Single mutations in an 88-residue minibinder against a glyoxalase family protein

The target is a glyoxalase family protein from Sphingomonadaceae, and the sequence shown may be one domain of it.

Target sequence: MKDKLTRGVHHVGLTVPDLDQARAFFCGVLGFDEVGGVPDYPSIFLSDGAILLTLWRAADPLSARAFDRRANIGLHHLSLAVADDAALDTAWEKVRAHPEVVVDAPPGPIRAGSATRHFLVFIPGGIRLEFATPFS

Starting binder sequence: GLQEKFEEMKAYYKEYEAELSKKDQKKVKRLVKKYEKDPTPENQSKAMIAMPNALAKHYLKGGISDETFNQIMGVAYMFFFLYGQLLQ

Predicted complex (target, then binder):
Amino acid sequence: MKDKLTRGVHHVGLTVPDLDQARAFFCGVLGFDEVGGVPDYPSIFLSDGAILLTLWRAADPLSARAFDRRANIGLHHLSLAVADDAALDTAWEKVRAHPEVVVDAPPGPIRAGSATRHFLVFIPGGIRLEFATPFS
Amino acid sequence: GLQEKFEEMKAYYKEYEAELSKKDQKKVKRLVKKYEKDPTPENQSKAMIAMPNALAKHYLKGGISDETFNQIMGVAYMFFFLYGQLLQ
């Protein structure tokens, strides 16, 4: 018998260079709600109803190490689930319209032959974000 | 639920209240009273932001242990997770 000691992701904390920029993306483009924060840190806490995302401004954004999934130990990417193919397409159109978003992979199968579709972007501030339909 | 976590945060806040800045004490008092007068989840969340914000500043001055501050933020995270679900 193998009992799992964990039950998924409780929340995700991300350090970002600019909270206003991040708020505009997650709330304005993706429809997250700003549910809280520690204003004097500063930080904002965001939710899409399924997850809690806590965003913390880097202490010195101008000297902070930029996101680099291959050079920095840390985050390689974060994958956010969308409900279905239609939701993926809607997210794609909204996300790619943002002027600071850099497309990494356009919508397509997560791998050859898979019914799961995804796309990948670098969001404003540089973090690599994936959007994916349910595992199938 | 939301009210349980709100009450837990108020208990932590009360423990340290006298040690916090008067500016922070005034802001928390105003927001808690606003929630009491008009008990919406939105007003509750505003008070729930102000209390851990004040406690965080005190923590950074060495006035709260790491262990206690982690517990405080755990309450805040749970409240905001539940509030996020409610907003759907």
């Amino acid at each position: 018998m193998k009992d799992k000691l964990t039950r998924g992701v409780h929340h995700v904390g991300l350090t970002v260079p600019d909270l206003d920029q991040a708020r505009a993306f997650f709330c304005g483009v993706l429809g997250f709600d700003e549910v809280g924060g520690v204003p004097d840190y500063p930080s904002i806490f965001l939710s899409d109803g399924a997850i809690l995302l806590t965003l913390w401004r880097a202490a010195d954004p101008l000297s902070a190490r930029a996101f680099d999934r291959r050079a920095n130990i840390g985050l390689h990417h974060l994958s956010l689930a969308v409900a279905d193919d239609a939701a993926l397409d809607t997210a794609w159109e909204k996300v790619r319209a943002h002027p600071e978003v850099v497309v990494d992979a356009p919508p397509g199968p997560i791998r050859a032959g898979s019914a799961t579709r995804h796309f990948l972007v670098f969001i404003p501030g540089g973090i690599r974000l994936e959007f994916a339909t349910p595992f199938s | 639920g939301l009210q349980e976590k709100f009450e837990e945060m108020k208990a932590y806040y009360k423990e340290y209240e006298a040690e916090l800045s008067k500016k922070d004490q005034k802001k928390v008092k105003r927001l808690v009273k606003k929630y009491e007068k008009d008990p919406t989840p939105e007003n509750q969340s505003k008070a729930m932001i102000a209390m851990p914000n004040a406690l965080a500043k005190h923590y950074l001055k060495g006035g709260i242990s790491d262990e206690t501050f982690n517990q405080i933020m755990g309450v805040a995270y749970m409240f905001f997770f539940l509030y996020g679900q409610l907003l759907q």

Every structure and every binding effect described here was computed, and none was measured.

1. The first mutation is F80V, in helix 4 of the binder. In the starting design, which is the first incumbent, F80 lies against target V35, G36 and F45, a largely hydrophobic patch. The calculation strongly disfavors the mutant, and the starting design remains the incumbent. The model no longer places the binder with confidence, so no new contacts can be read for V80. A likely reason is that valine, smaller than phenylalanine and without its ring, fills too little of this patch.

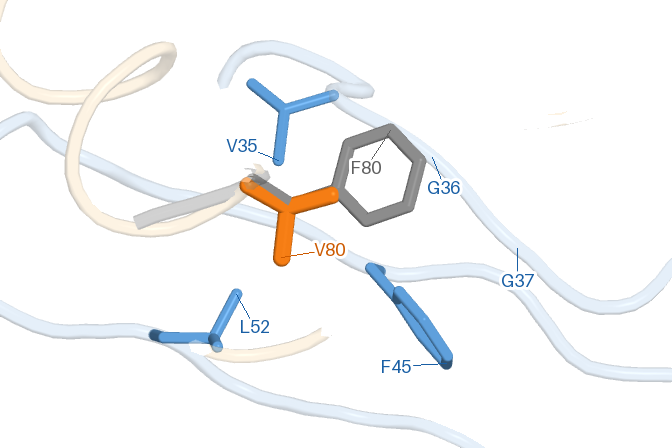
Close-up of F80V, with the old side chain in gray, the new one in orange and target residues V35, G36, G37, F45 and L52 in blue. These views use one predicted model apiece and draw its polar contacts as dashes; the discussion ignores those that don't recur across predictions.

2. The second mutation, L60E, is in helix 3, at a position where the leucine has no steady contact with the target. Predicted affinity increases, and L60E is carried forward in the new incumbent. E60 does not touch the target either. The recorded changes are elsewhere and small: binder F81 now rests on target I51 instead of L52, and binder Q88 no longer lies against target D48. These contacts do not explain the gain. If position 60 faces water, a charged glutamate would suit it better than a greasy leucine, but that is only an inference.

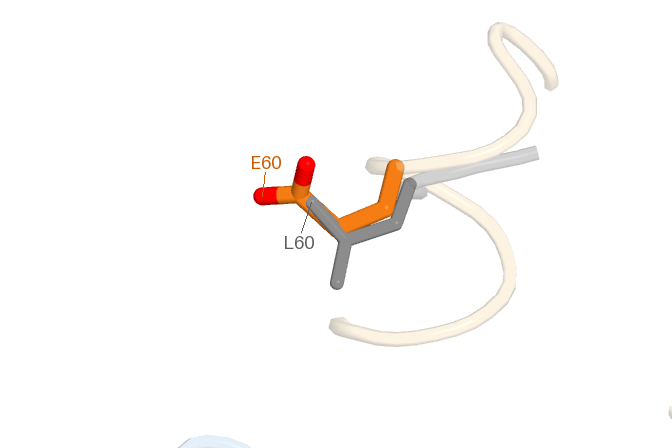
Close-up of L60E, where no target residue is close enough to be drawn.

3. F80L returns to position 80, now in the L60E background. F80 still covers target V35, G36 and F45, and leucine offers a larger hydrophobic side chain than valine while still lacking a ring. The predicted effect is negative and large, so the incumbent stands. Once more the model gives no trustworthy placement from which contacts could be read. Since both aliphatic replacements fail in the calculation, the aromatic ring itself is probably what this site needs.

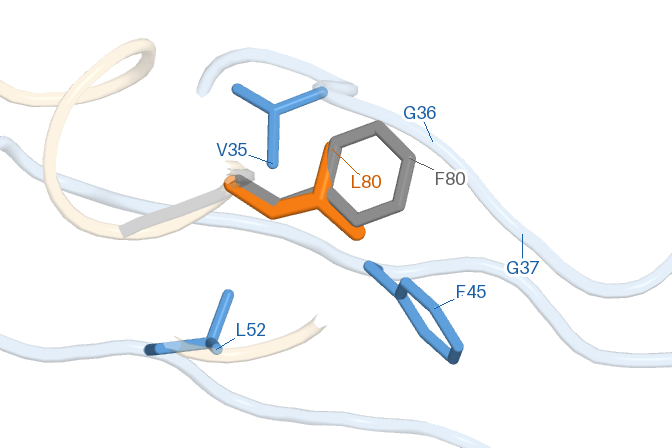
Close-up of F80L, with target residues V35, G36, G37, F45 and L52 drawn.

4. P52L replaces a proline within helix 3 that makes no steady contact with the target. The mutant is favored by the calculation and becomes the incumbent, now carrying L60E and P52L. L52 rests against target V38, one hydrophobic side chain on another. Nearby, the side chain of binder S45 gains an H-bond to the backbone of target V35, while F81 loses its contact with target I51. Part of the gain may come from removing proline, which lacks the backbone N-H that a helix normally uses for its own H-bonds.

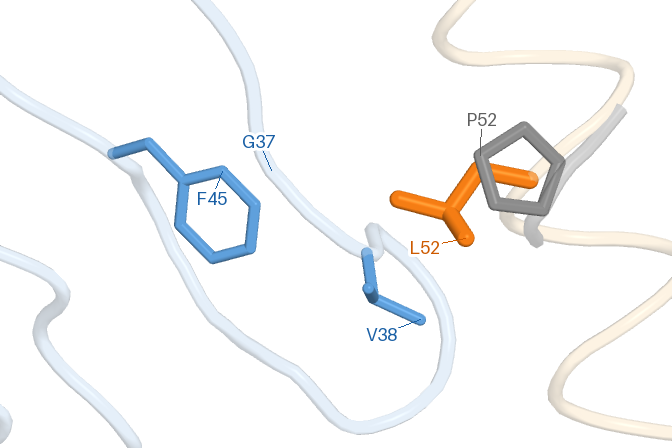
Close-up of P52L, with target residues G37, V38 and F45 drawn.

5. L52V tests a shorter side chain at the same helix 3 position, where the incumbent's L52 lies on target V38. Predicted affinity is essentially unchanged, and the incumbent is kept. V52 only grazes target V38, but binder M73 now covers target F45 and binder Y77 covers target W56. These added contacts may offset the weaker one at V38. The result also suggests that the earlier gain did not depend on leucine's full reach.

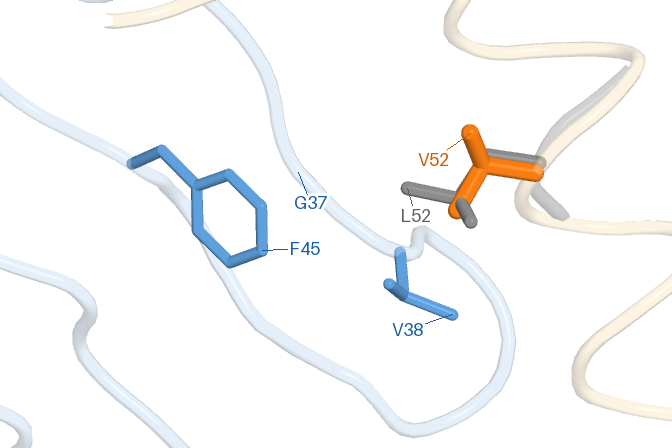
Close-up of L52V, with target residues G37, V38 and F45 drawn.

6. F81W exchanges one aromatic residue for a larger one in helix 4. In the incumbent, F81 makes only light contact with target A50 and L52. The calculation is neutral on this mutant, which is not carried forward. W81 touches the same two residues just as lightly. The extra size of tryptophan apparently finds no additional surface to cover, which would fit the flat result.

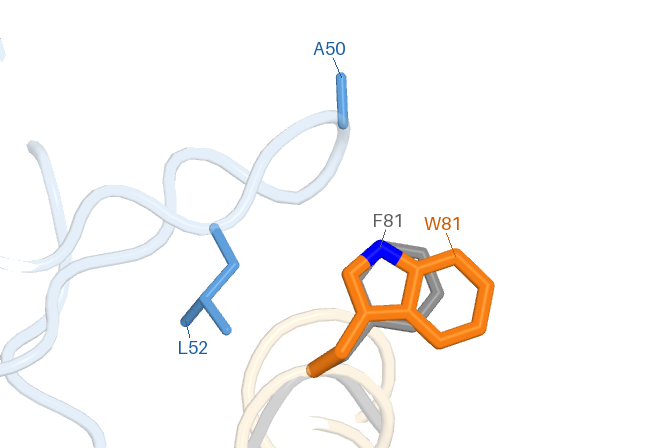
Close-up of F81W, with target residues A50 and L52 drawn.

7. I49H puts a polar, ring-bearing side chain into helix 3, where I49 rests on target G36 and P39. The mutant is heavily disfavored by the calculation, and the incumbent does not change. This happens even though H49 keeps both contacts, adds target G37 and forms an H-bond to the backbone of G37. The H-bond from binder S45 to the backbone of target V35 is lost. Histidine's polarity probably suits this mostly nonpolar surface poorly, and the new H-bond does not make up for it in the prediction.

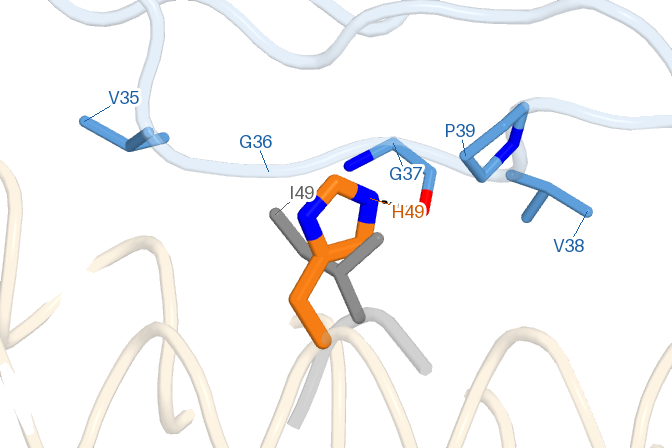
Close-up of I49H, with target residues V35, G36, G37, V38 and P39 drawn.

8. G84Y adds a large aromatic side chain in helix 4, at a glycine that only brushes target V35, S47 and G49. Predicted affinity decreases sharply, and G84 is retained. Taken alone, Y84 looks productive: it lies against target D33, V35, S47, D48 and G49 and forms an H-bond to D33. Binder M73 also gains contact with target W56. However, S45 loses its H-bond to V35, Y83 comes away from V35, and L87 comes away from D33. The likely reason is bulk, with the tyrosine displacing neighbors that were already making useful contacts.

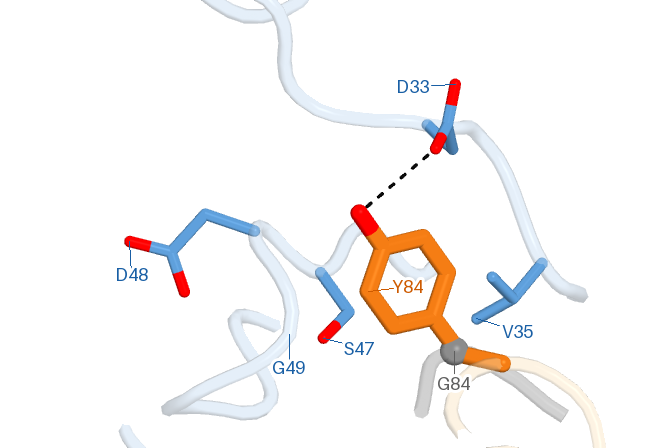
Close-up of G84Y, with target residues D33, V35, S47, D48 and G49 drawn.

9. F81L removes the ring at position 81, where the incumbent's phenylalanine lightly touches target A50 and L52. The predicted effect is negative, and F81 stays. The contact list does not show why: L81 rests more firmly on target I51, and binder Q88 gains an H-bond to the backbone of target D48. Because tryptophan was neutral here and leucine is not, an aromatic side chain may be preferred, though the contacts do not show what the ring contributes.

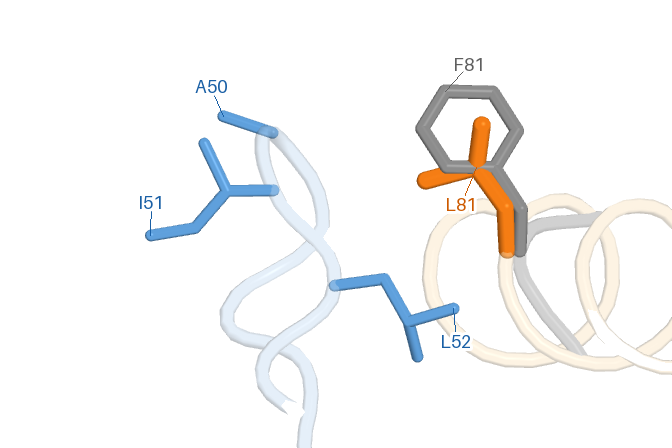
Close-up of F81L, with target residues A50, I51 and L52 drawn.

10. S45I changes a small polar residue of helix 3 into a hydrophobic one. In the incumbent, the S45 side chain makes an H-bond to the backbone of target V35. The mutant is disfavored by the calculation and is not adopted. I45 can only graze V35, and the H-bond is gone. Isoleucine has no polar group in its side chain with which to replace it, which is probably the cost.

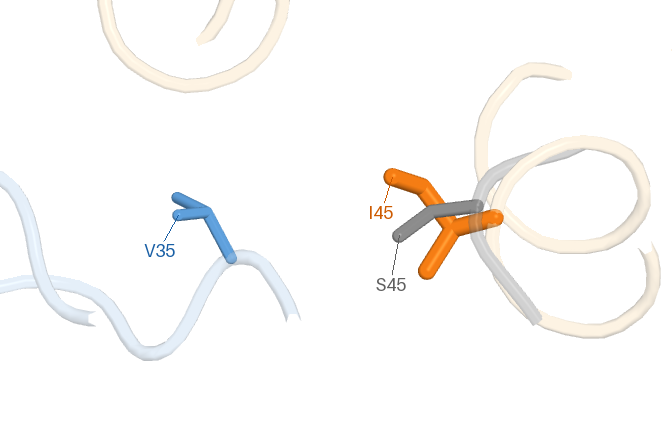
Close-up of S45I, with target residue V35 drawn.

11. G63K places a positive charge in a binder loop, at a glycine with no steady target contact. The calculation finds no appreciable difference, so the incumbent stays in place. K63 also stays clear of the target, and the one recorded change is the loss of the H-bond between binder Q88 and target D33. A position this far from the interface would be expected to have little direct influence on binding.

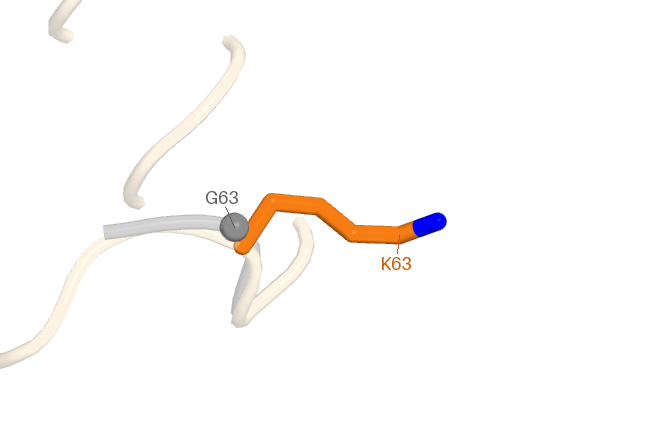
Close-up of G63K, where no target residue is close enough to be drawn.

12. I49L keeps position 49 hydrophobic and changes only the shape of the side chain. I49 rests on target G36 and P39. Predicted affinity decreases, less severely than with histidine, and isoleucine is retained. L49 touches the same two target residues, but the S45 H-bond to the backbone of V35 disappears. The fit of isoleucine's branched shape may matter here, since leucine has the same size and the same nonpolar character.

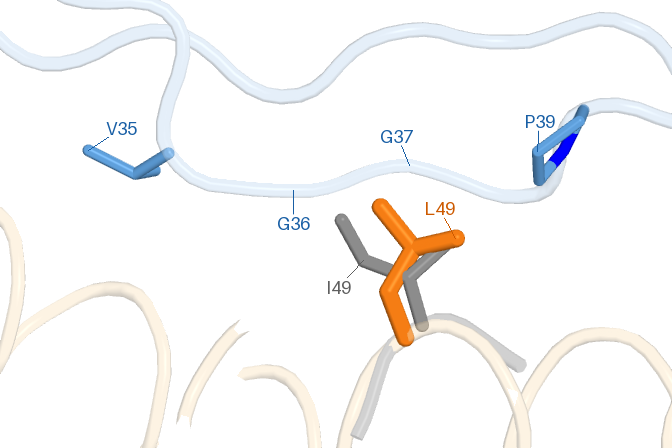
Close-up of I49L, with target residues V35, G36, G37 and P39 drawn.

13. I49G removes the side chain at position 49 altogether, and with it whatever covered target G36 and P39. The predicted effect is negative and large, and the incumbent holds. G49 makes no steady contact with the target. The simplest inference is that the lost hydrophobic contact is costly, and glycine's flexibility within a helix may add to the penalty.

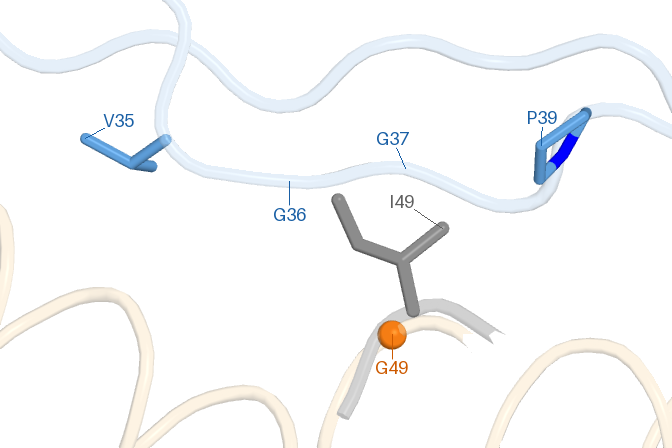
Close-up of I49G, with target residues V35, G36, G37 and P39 drawn.

14. N53K introduces a positive charge in helix 3 opposite an acidic target residue. N53 lies against target P39 and D40, and it forms H-bonds both to D40 itself and to the D40 backbone. The calculation disfavors the mutant by a wide margin, and N53 remains. K53 does form a salt bridge with D40 and still touches P39, but binder K57 loses its own salt bridge with the same aspartate. Contacts also shift elsewhere: M73 gains V38, F81 gains L52, and Q88 trades its H-bond to D33 for one to the D48 backbone. The new lysine probably duplicates a charge that K57 already supplied, while asparagine's H-bonds are lost.

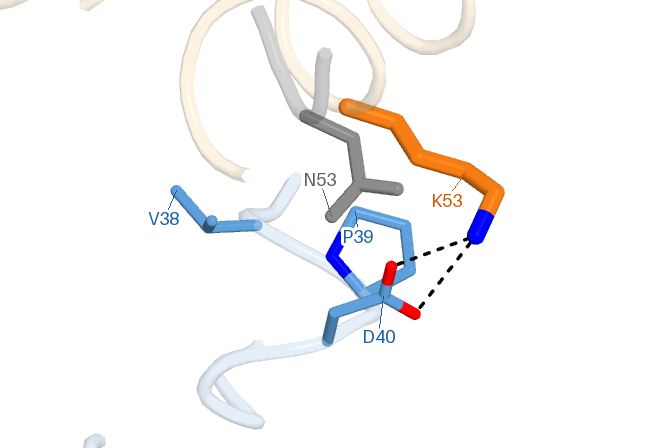
Close-up of N53K, with target residues V38, P39 and D40 drawn.

15. L87K replaces a hydrophobic residue near the end of helix 4, where L87 lies against target D33. Predicted affinity barely moves, and the incumbent is unchanged. K87 also lies against D33, but no salt bridge is recorded despite the opposite charges. Any electrostatic benefit may simply balance the loss of a nonpolar side chain.

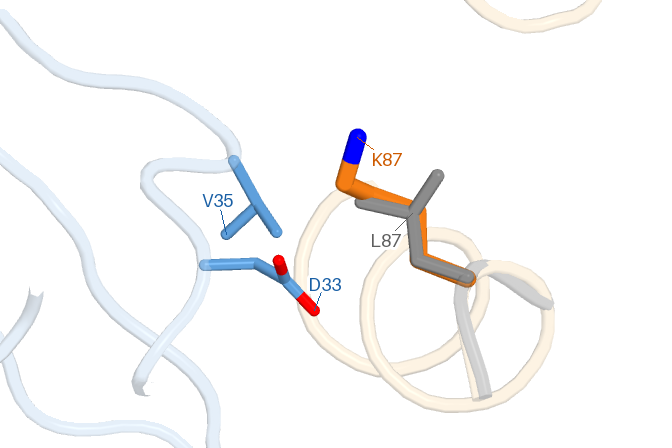
Close-up of L87K, with target residues D33 and V35 drawn.

16. A56Y enlarges a small helix 3 residue that only skims target V38. The calculation favors the mutant, which replaces the incumbent. Y56 lies against both V38 and Y41 of the target. The likely reason is size: the aromatic side chain covers hydrophobic and aromatic surface that alanine is too short to reach.

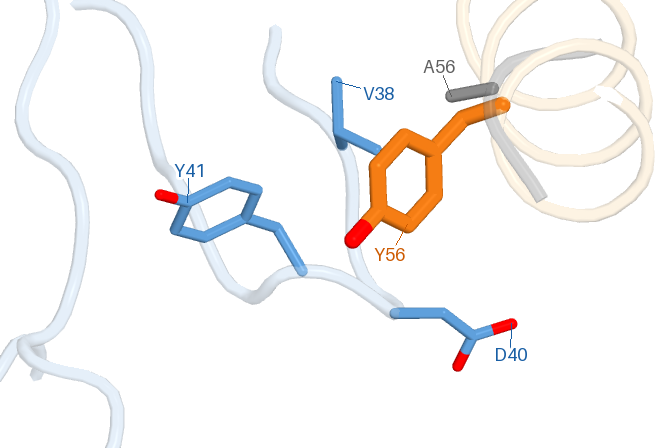
Close-up of A56Y, with target residues V38, D40 and Y41 drawn.

The best design overall carries L60E, P52L and A56Y, and it is predicted to be far better than the starting design, with a confidently modelled interface.

Final binder sequence: GLQEKFEEMKAYYKEYEAELSKKDQKKVKRLVKKYEKDPTPENQSKAMIAMLNALYKHYEKGGISDETFNQIMGVAYMFFFLYGQLLQ

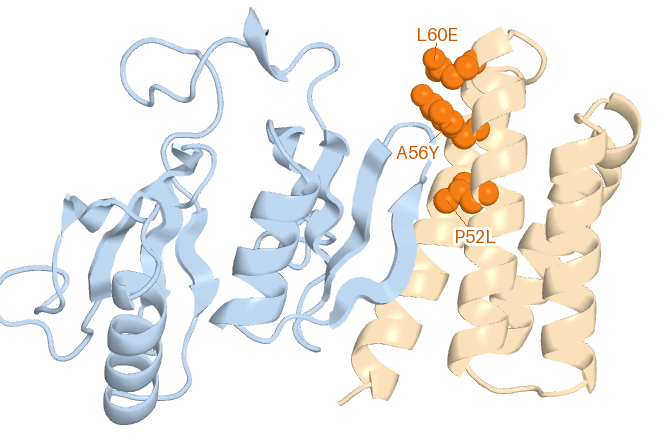
The whole final complex, with the target in pale blue, the binder in pale orange and the side chains that differ from the start as orange spheres.

For this target, the predictions favor a binder with a hydrophobic center and a few well-placed polar contacts. Position 80 calls for phenylalanine against target V35, G36 and F45, as neither valine nor leucine substitutes for it. Position 49 calls for isoleucine on G36 and P39; leucine is worse, and histidine and glycine are much worse. At position 81 an aromatic residue seems preferable, though the contacts do not say why. Along helix 3, leucine or valine serves at position 52, and tyrosine at 56 extends the cover over V38 and Y41.

The polar contacts are specific. S45 suits the backbone of V35, and N53 and K57 share D40, so a second lysine at 53 is best avoided. Position 87 tolerates either leucine or lysine beside D33. Position 84 should not take a residue as bulky as tyrosine, even though it gains contacts of its own. Away from the target, glutamate at 60 is favored for reasons the contacts leave open, and lysine at 63 makes no difference. M73, Y77 and Y83 also touch the target in the final model, but they were never mutated, so their importance remains untested even by calculation.